The surface this nanobody covered was a patchwork of helices, strands and loops, on which aromatic and aliphatic side chains lay among charged ones. It belonged to a PBECR2 nuclease fold domain-containing protein from Helicobacter pylori. All structures and outcomes here were computed, so the effects on binding, however reasonable, remain unmeasured predictions.

Target sequence: IYDFTHYLLMANREPSENNTALNRLIQAIKDMQKESAKVKEVSKKSAEESEKGIEERAFKVIGDKEAFFKELNAIKPMQLPREIDTDSFLNALNGVKNKENFIKHLKSKPDSKHRLAYLHLVEPTLKDPDITLIFKDQGKEVKKEHIKAFQGDPKTIYYFLVTQDNDNKLITGLRISENYLKSEIDKADIIHSFIPQDS

Starting nanobody: QVQLVESGGGSVQAGGSLRLSCAASGVTDGIEEMGWFRQAPGKQREFVAAINVELGRSYYADSVKGRFTITRDNAKNTMYLQMDSLKPEDTAVYYCNADAERSLYGSVDYWGQGTQVTVSS

The two are predicted to dock like this:
């Protein structure tokens, strides 16, 4: 089990508390999200009805890793979605069991106040990744890693979300480098690409 | 700003060893990854090895796996690259790199000046 060891390694760093502007933004988001929670409750019902008719996203199982590294340049980064606060995150993704522990994990990092500002990237990465990596041990799946590219300045942001239990448990989430992404692709047992292909 | 200073480069015969050091100073908060890249004459800079600080993981280019070992002394903000079983194709200028989160959705790469490694046949 990787999540406990991974969590302990990340928990050795303490968070920094020196951004008053970020705190004001968080409070404004909380105020907006009391209004948005009403809208989201209605939207969840509508989304559930829509999802009954939604086709599974097309993906390609990658066999040639070296050729796939060249395809990473074809990913079109998503525009950054609107930021959310912890309360909004906790009310989203119904079925994910451990959202409070995930939040605690992110808060335990010394310079990771920006990690809480990335909560808005979790849902797009979980539901609409560009790449999903599946890892097995003795034939059993032990984790998935979902990766989605977002527009950054100056560099593309690759958000990296580790899950277990068929995506019901969020283990960790952070930005990673393209080189780290390539290293994880190289280690993966199964690679699903959702990058659109030209025929 | 982060300042990166490499040391330990030099000339060695094939099969020999060298140990590179990279000391980081300045505003070292937010460093999320440190690593080594290299550039041989007429070639593009290529990845060698890195440590992801957030995940505590080291990883390597295929060409150096099993021969090079990267380590980091967190207390000193110093990174090391132990290079064993050196080959002539390892000849290059080696650059230390640090990737640091400096804005809400952005990171900045910092680079050292480079240190020459020459491996003779």
């Amino acid at each position: 089990i990787y999540d406990f060891t991974h969590y302990l390694l990340m928990a050795n760093r303490e968070p920094s508390e020196n951004n008053t502007a970020l705190n004001r933004l968080i409070q404004a988001i909380k105020d907006m999200q009391k209004e948005s929670a009403k809208v989201k409750e209605v939207s969840k019902k509508s989304a559930e009805e829509s999802e009954k008719g939604i086709e599974e996203r097309a993906f390609k199982v990658i066999g040639d890793k070296e050729a796939f590294f060249k395809e990473l340049n074809a990913i079109k980064p998503m525009q950054l979605p609107r930021e959310i606060d912890t309360d909004s995150f906790l009310n989203a993704l119904n079925g994910v069991k451990n959202k409070e522990n995930f939040i605690k994990h992110l808060k335990s990092k010394p310079d990771s106040k920006h990690r809480l500002a990335y909560l808005h990237l979790v849902e797009p990465t979980l539901k609409d990744p560009d790449i999903t990596l599946i890892f097995k041990d003795q034939g059993k799946e032990v984790k998935k890693e979902h990766i989605k590219a977002f527009q950054g300045d100056p560099k593309t942001i690759y958000y990296f979300l580790v899950t277990q239990d068929n995506d019901n448990k969020l283990i960790t989430g952070l930005r990673i480098s393209e080189n780290y992404l390539k290293s994880e692709i190289d280690k993966a047992d199964i690679i699903h690409s959702f990058i659109p292909q030209d025929s | 700003q982060v300042q990166l200073v490499e040391s330990g480069g030099g000339s060695v015969q094939a099969g020999g060893s060298l140990r590179l050091s990279c000391a980081a100073s300045g505003v070292t908060d937010g460093i999320e990854e440190m690593g080594w890249f290299r550039q041989a004459p007429g070639k593009q800079r290529e990845f060698v090895a890195a440590i992801n600080v957030e995940l505590g993981r080291s990883y390597y280019a295929d060409s150096v796996k099993g021969r090079f070992t990267i380590t980091r002394d967190n207390a000193k903000n110093t990174m090391y690259l132990q290079m064993d079983s050196l080959k002539p194709e390892d000849t290059a200028v080696y650059y230390c790199n640090a990737d640091a989160e400096r804005s809400l959705y952005g990171s900045v790469d910092y680079w050292g000046q480079g240190t020459q490694v020459t491996v003779s046949s």

Residues are numbered sequentially along each chain, not by an antibody scheme. Each variant was built on the current lead, initially the starting nanobody, and compared with it.

The first variant had aspartate in place of Glu54, a CDR2 residue that lay against the target's Arg115 and Leu174 and formed a salt bridge with the arginine. Computed binding hardly moved, and the replacement was not kept. The binder shifted, and Asp54 retained those contacts while adding a backbone hydrogen bond to Arg115. It also approached the target's Asp111, whose like charge may have offset any gain.

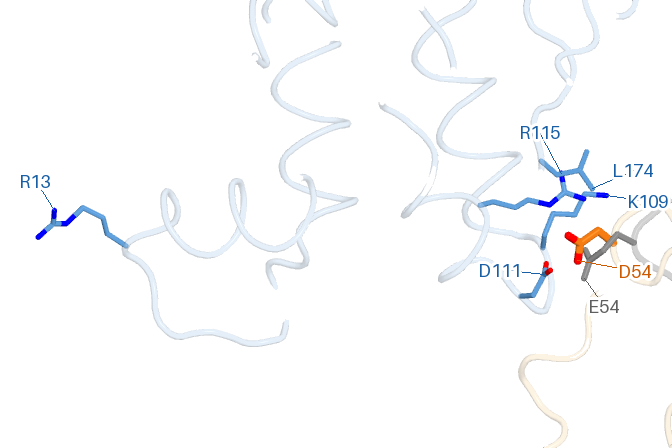
Aspartate (orange) in place of Glu54 (gray), with target residues in blue, including Asp111, Arg115 and Leu174. These views use one predicted model apiece and draw its polar contacts as dashes; only those that persist from model to model count as bonds in the text.

Next came leucine in place of Tyr59. This CDR2 tyrosine rested on the target's Asn179, Tyr180 and Ser183, and hydrogen-bonded to Ser177 and the backbone of Tyr180. The variant scored far below the current lead. No reliable binding pose emerged, which suggested that a branched aliphatic group could not stand in for the tyrosine.

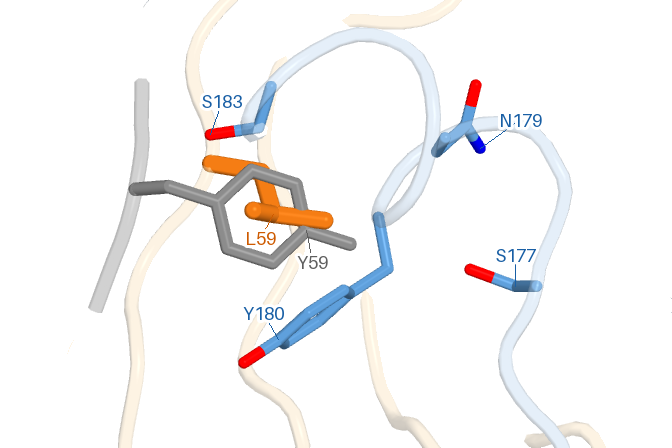
Leucine in place of Tyr59, with the target's Ser177, Asn179, Tyr180 and Ser183.

Histidine was then tried in place of Gly30, a CDR1 residue with no lasting target contact. Computed binding went up, and this variant became the current lead. His30 lay against the target's Asp111 and His114, while the binder's Ser107 gained a backbone-to-backbone hydrogen bond with the target's Asp153. The polar ring probably helped by covering surface that glycine, lacking a side chain, could not reach.

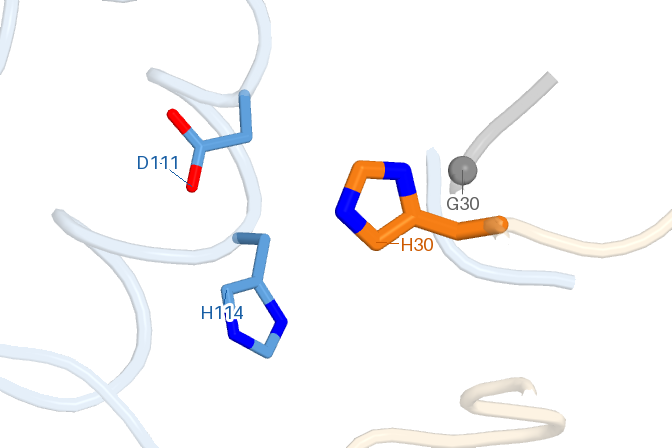
Histidine in place of Gly30, with the target's Asp111 and His114.

In CDR3, alanine went in place of Arg102, which had no steady hold on the target. The modelled interaction got weaker. Ala102 made no steady contact either, and the binder's Lys65 gained a salt bridge with the target's Asp186, so the contacts did not explain the loss.

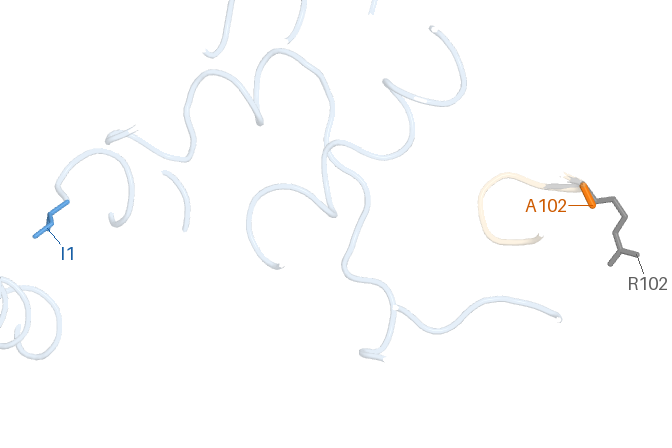
Alanine in place of Arg102, with the target's Ile1.

Another variant put alanine in place of Tyr59, removing the ring that sat on the target's Asn179, Tyr180 and Ser183. This was predicted to impair binding severely. Ala59 only grazed Asn179 and Ser183, the binder shifted, and its Glu54 lost contact with the target's Leu174, although the Lys65 salt bridge appeared again. A methyl group was probably too small to fill the space.

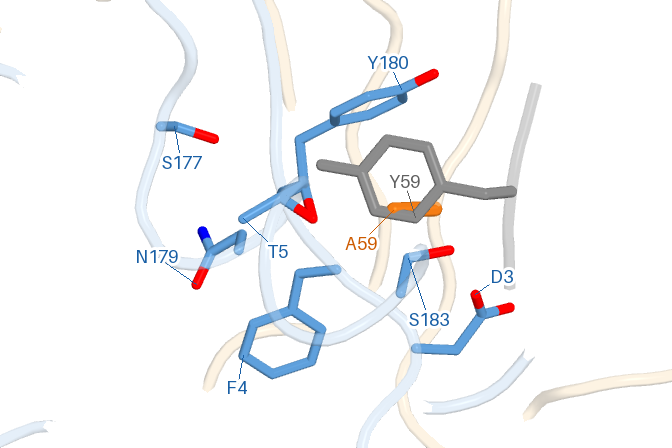
Alanine in place of Tyr59, with target residues including Ser177, Asn179, Tyr180 and Ser183.

Isoleucine in place of Arg102 revisited the CDR3 position that lacked a stable target contact. Computed binding went down. Ile102 found no partner, and the backbone bond between the binder's Ser107 and the target's Asp153 disappeared. Since a small and a bulky hydrophobic residue both fell short, arginine may have contributed indirectly, through its charge or the shape of the loop.

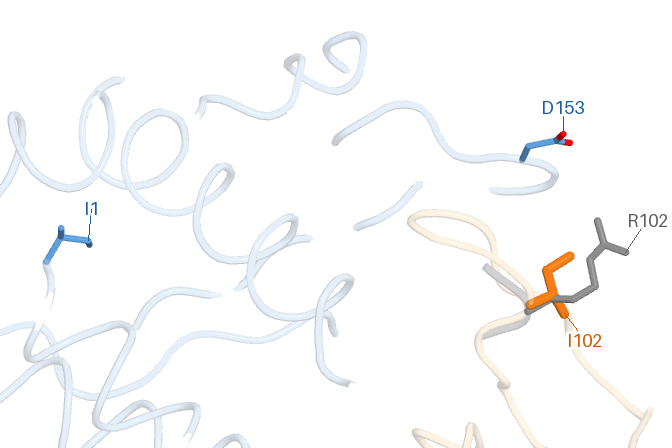
Isoleucine in place of Arg102, with the target's Ile1 and Asp153.

Tryptophan in place of Tyr59 brought a larger aromatic group to the position that touched the target's Ser177, Asn179, Tyr180 and Ser183. The modelled interaction became much weaker. The binder could not be placed with confidence, perhaps because the fused rings did not fit where a single ring had.

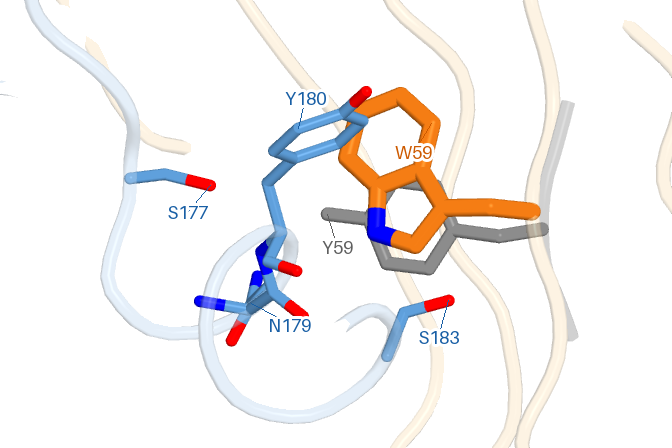
Tryptophan in place of Tyr59, with the target's Ser177, Asn179, Tyr180 and Ser183.

In CDR1, aspartate was put in place of Glu33, which hydrogen-bonded to the target's Ser177. The variant scored about level with the current lead and was set aside. Asp33 kept the bond, so either length of acid seemed to serve. New contacts from the binder's Glu32, Glu54 and Lys65 to the target's Ile176, His114 and Asp186, respectively, brought no clear benefit.

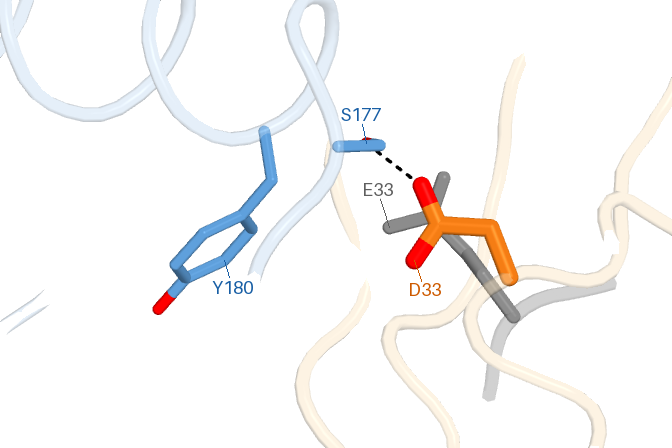
Aspartate in place of Glu33, with the target's Ser177 and Tyr180.

Aspartate was also tried in place of Gly106, whose CDR3 backbone hydrogen-bonded to the target's Arg175. Computed binding stayed much the same. Asp106 lost that bond and merely brushed the target's Asp153 and Pro154. The binder's Ser107 traded its bond with Asp153 for one with Arg175, and its Tyr105 gained a backbone bond to the target's Tyr118, so gains and losses may have cancelled.

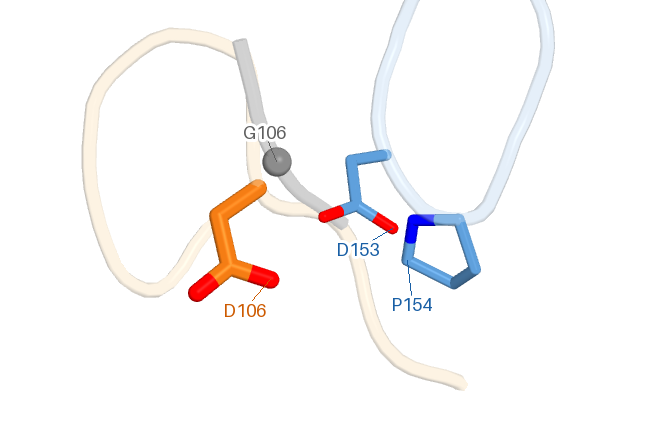
Aspartate in place of Gly106, with the target's Asp153 and Pro154.

One position along, asparagine went in place of Ser107, which was linked backbone to backbone with the target's Asp153. No clear change in binding was predicted. Asn107 instead lay against the target's Arg175 and hydrogen-bonded to it. The binder's Val108 and Asp109 settled against the target's Pro154 and Lys155, but its Glu101 lost a hydrogen bond to Tyr118 on the target, apparently another even exchange.

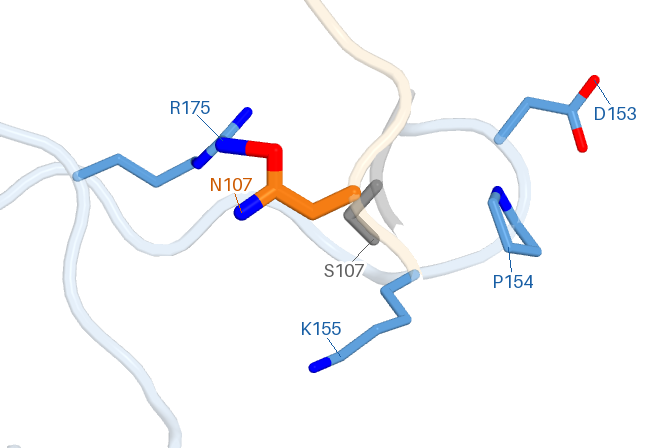
Asparagine in place of Ser107, with the target's Asp153, Pro154, Lys155 and Arg175.

Aspartate in place of Glu54 was then tested with His30 present. In this background the glutamate touched the target's Leu174, made a backbone hydrogen bond to Arg115 and sat near the like charge of Asp111. The replacement was predicted to improve binding, and the current lead now carried both His30 and Asp54. The aspartate kept those contacts and fitted against Asp111 despite their shared charge. The binder's Arg57 also packed against the target's Tyr180, and the salt bridge from Lys65 to Asp186 formed. The shorter side chain may have let CDR2 sit more snugly, and the differing results showed that a replacement can depend on its background.

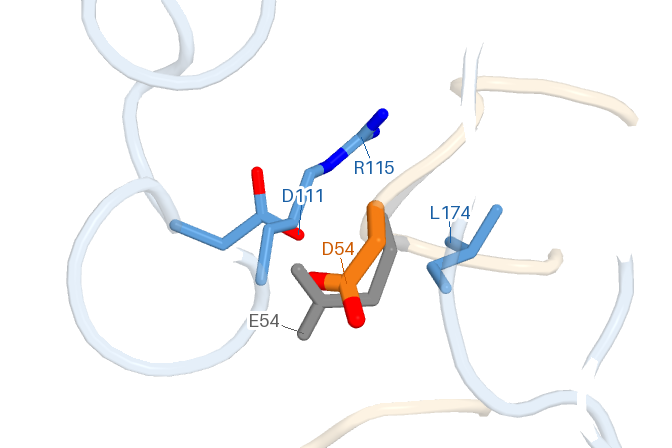
Aspartate in place of Glu54 in the His30 background, with the target's Asp111, Arg115 and Leu174.

Serine in place of Gly106 added a small polar side chain where the backbone bonded to the target's Arg175. The modelled interaction was essentially unchanged, and glycine stayed. Ser106 bonded to the backbone of the target's Asp153 instead, which suggested again that this loop could swap polar partners at little cost.

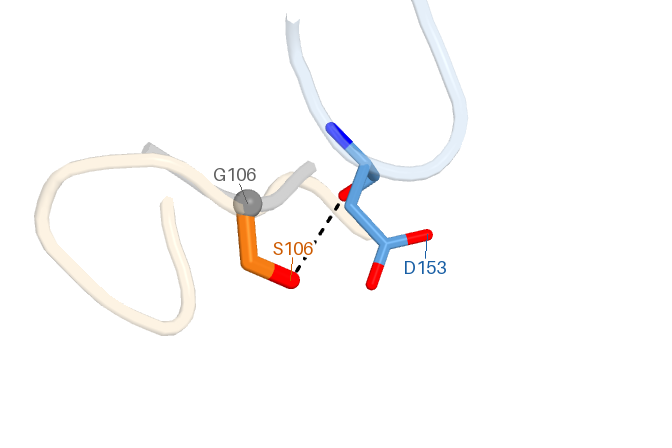
Serine in place of Gly106, with the target's Asp153.

Glutamine was put in place of Asp54, which touched the target's Asp111 and Leu174 and made a backbone bond to Arg115. Computed binding went down sharply. Gln54 preserved these contacts without the like-charge pairing, and the binder's His30 gained a hydrogen bond to the target's His114, but Arg57 no longer packed against Tyr180. Extra length and the loss of negative charge near Arg115 may both have mattered, though the contacts hardly accounted for so large a drop.

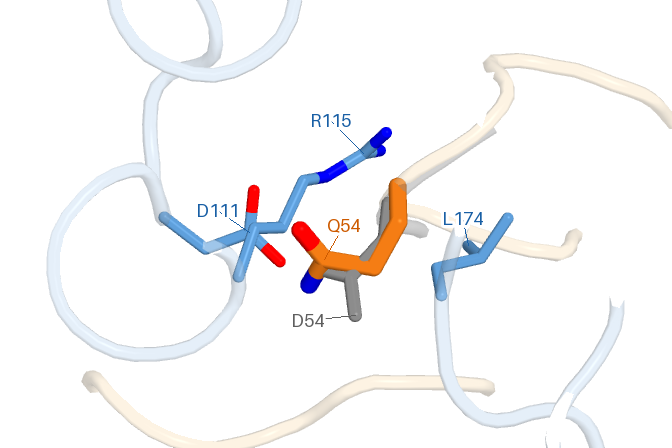
Glutamine in place of Asp54, with the target's Asp111, Arg115 and Leu174.

Phenylalanine in place of Tyr59 removed only the hydroxyl from the residue that bonded to the target's Ser177 and Tyr180. The variant scored on a par with the current lead and was not adopted. Phe59 lost the hydrogen bonds but still rested on Asn179, Tyr180 and Ser183. Alongside the leucine, alanine and tryptophan results, this implied that the fit of a six-membered aromatic ring mattered more than the hydroxyl.

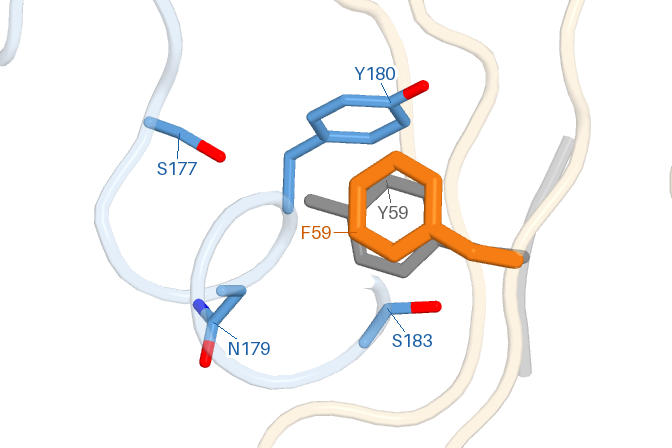
Phenylalanine in place of Tyr59, with the target's Ser177, Asn179, Tyr180 and Ser183.

Glycine went in place of Asp29, a CDR1 residue without a persistent target contact. The variant scored below the current lead. Gly29 had no steady partner either, but the binder lost the packing of Arg57 on Tyr180, the salt bridge from Lys65 to Asp186 and the bond from Gly106 to Arg175. Glycine may have loosened CDR1, although these indirect losses left the cause uncertain.

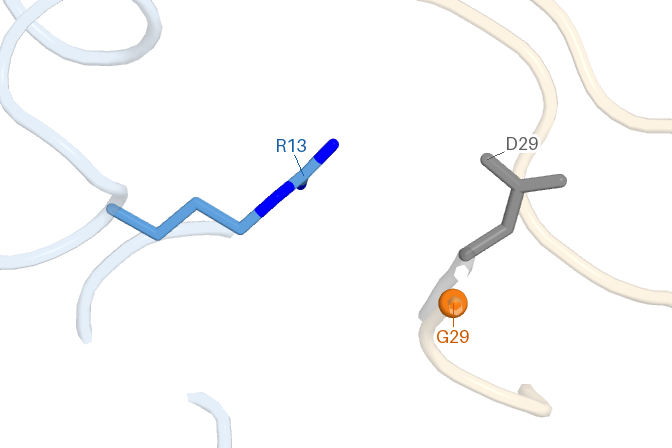
Glycine in place of Asp29, with the target's Arg13.

The best design overall carried histidine in place of Gly30 and aspartate in place of Glu54. Its computed binding was far above that of the starting nanobody, and its interface was predicted with confidence.

Final nanobody: QVQLVESGGGSVQAGGSLRLSCAASGVTDHIEEMGWFRQAPGKQREFVAAINVDLGRSYYADSVKGRFTITRDNAKNTMYLQMDSLKPEDTAVYYCNADAERSLYGSVDYWGQGTQVTVSS

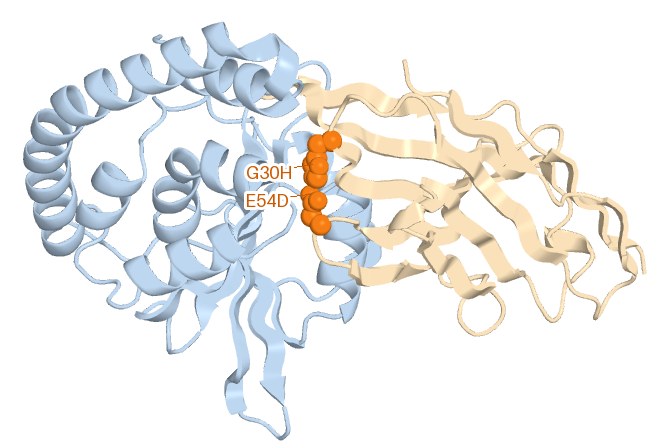
The final complex, with the target in pale blue, the binder in pale orange and the side chains that differ from the start as orange spheres.

Against this target, the predictions favored tyrosine or phenylalanine at binder position 59, lying on the target's Asn179, Tyr180 and Ser183. They favored histidine at 30, against the target's Asp111 and His114, and with it a short acid at 54, beside Arg115 and Leu174. Either acid served at 33, and positions 106 and 107 tolerated the small polar replacements tried.

Other parts of the modelled interface were never varied. The binder's Tyr105 lay among the target's Leu80, Glu83, Tyr118, His120 and Ile157, while its Asn52, Leu55 and Arg57 gathered around Tyr180. Acidic binder residues met the target's Arg175 (Glu32), Lys155 (Asp99 and Asp109), and His114 and Tyr118 (Glu101).

The predictions argued against leucine, alanine or tryptophan at 59 and glutamine at 54. They also disfavored glycine in place of Asp29 and alanine or isoleucine in place of Arg102, even though neither original residue held a steady contact with the target.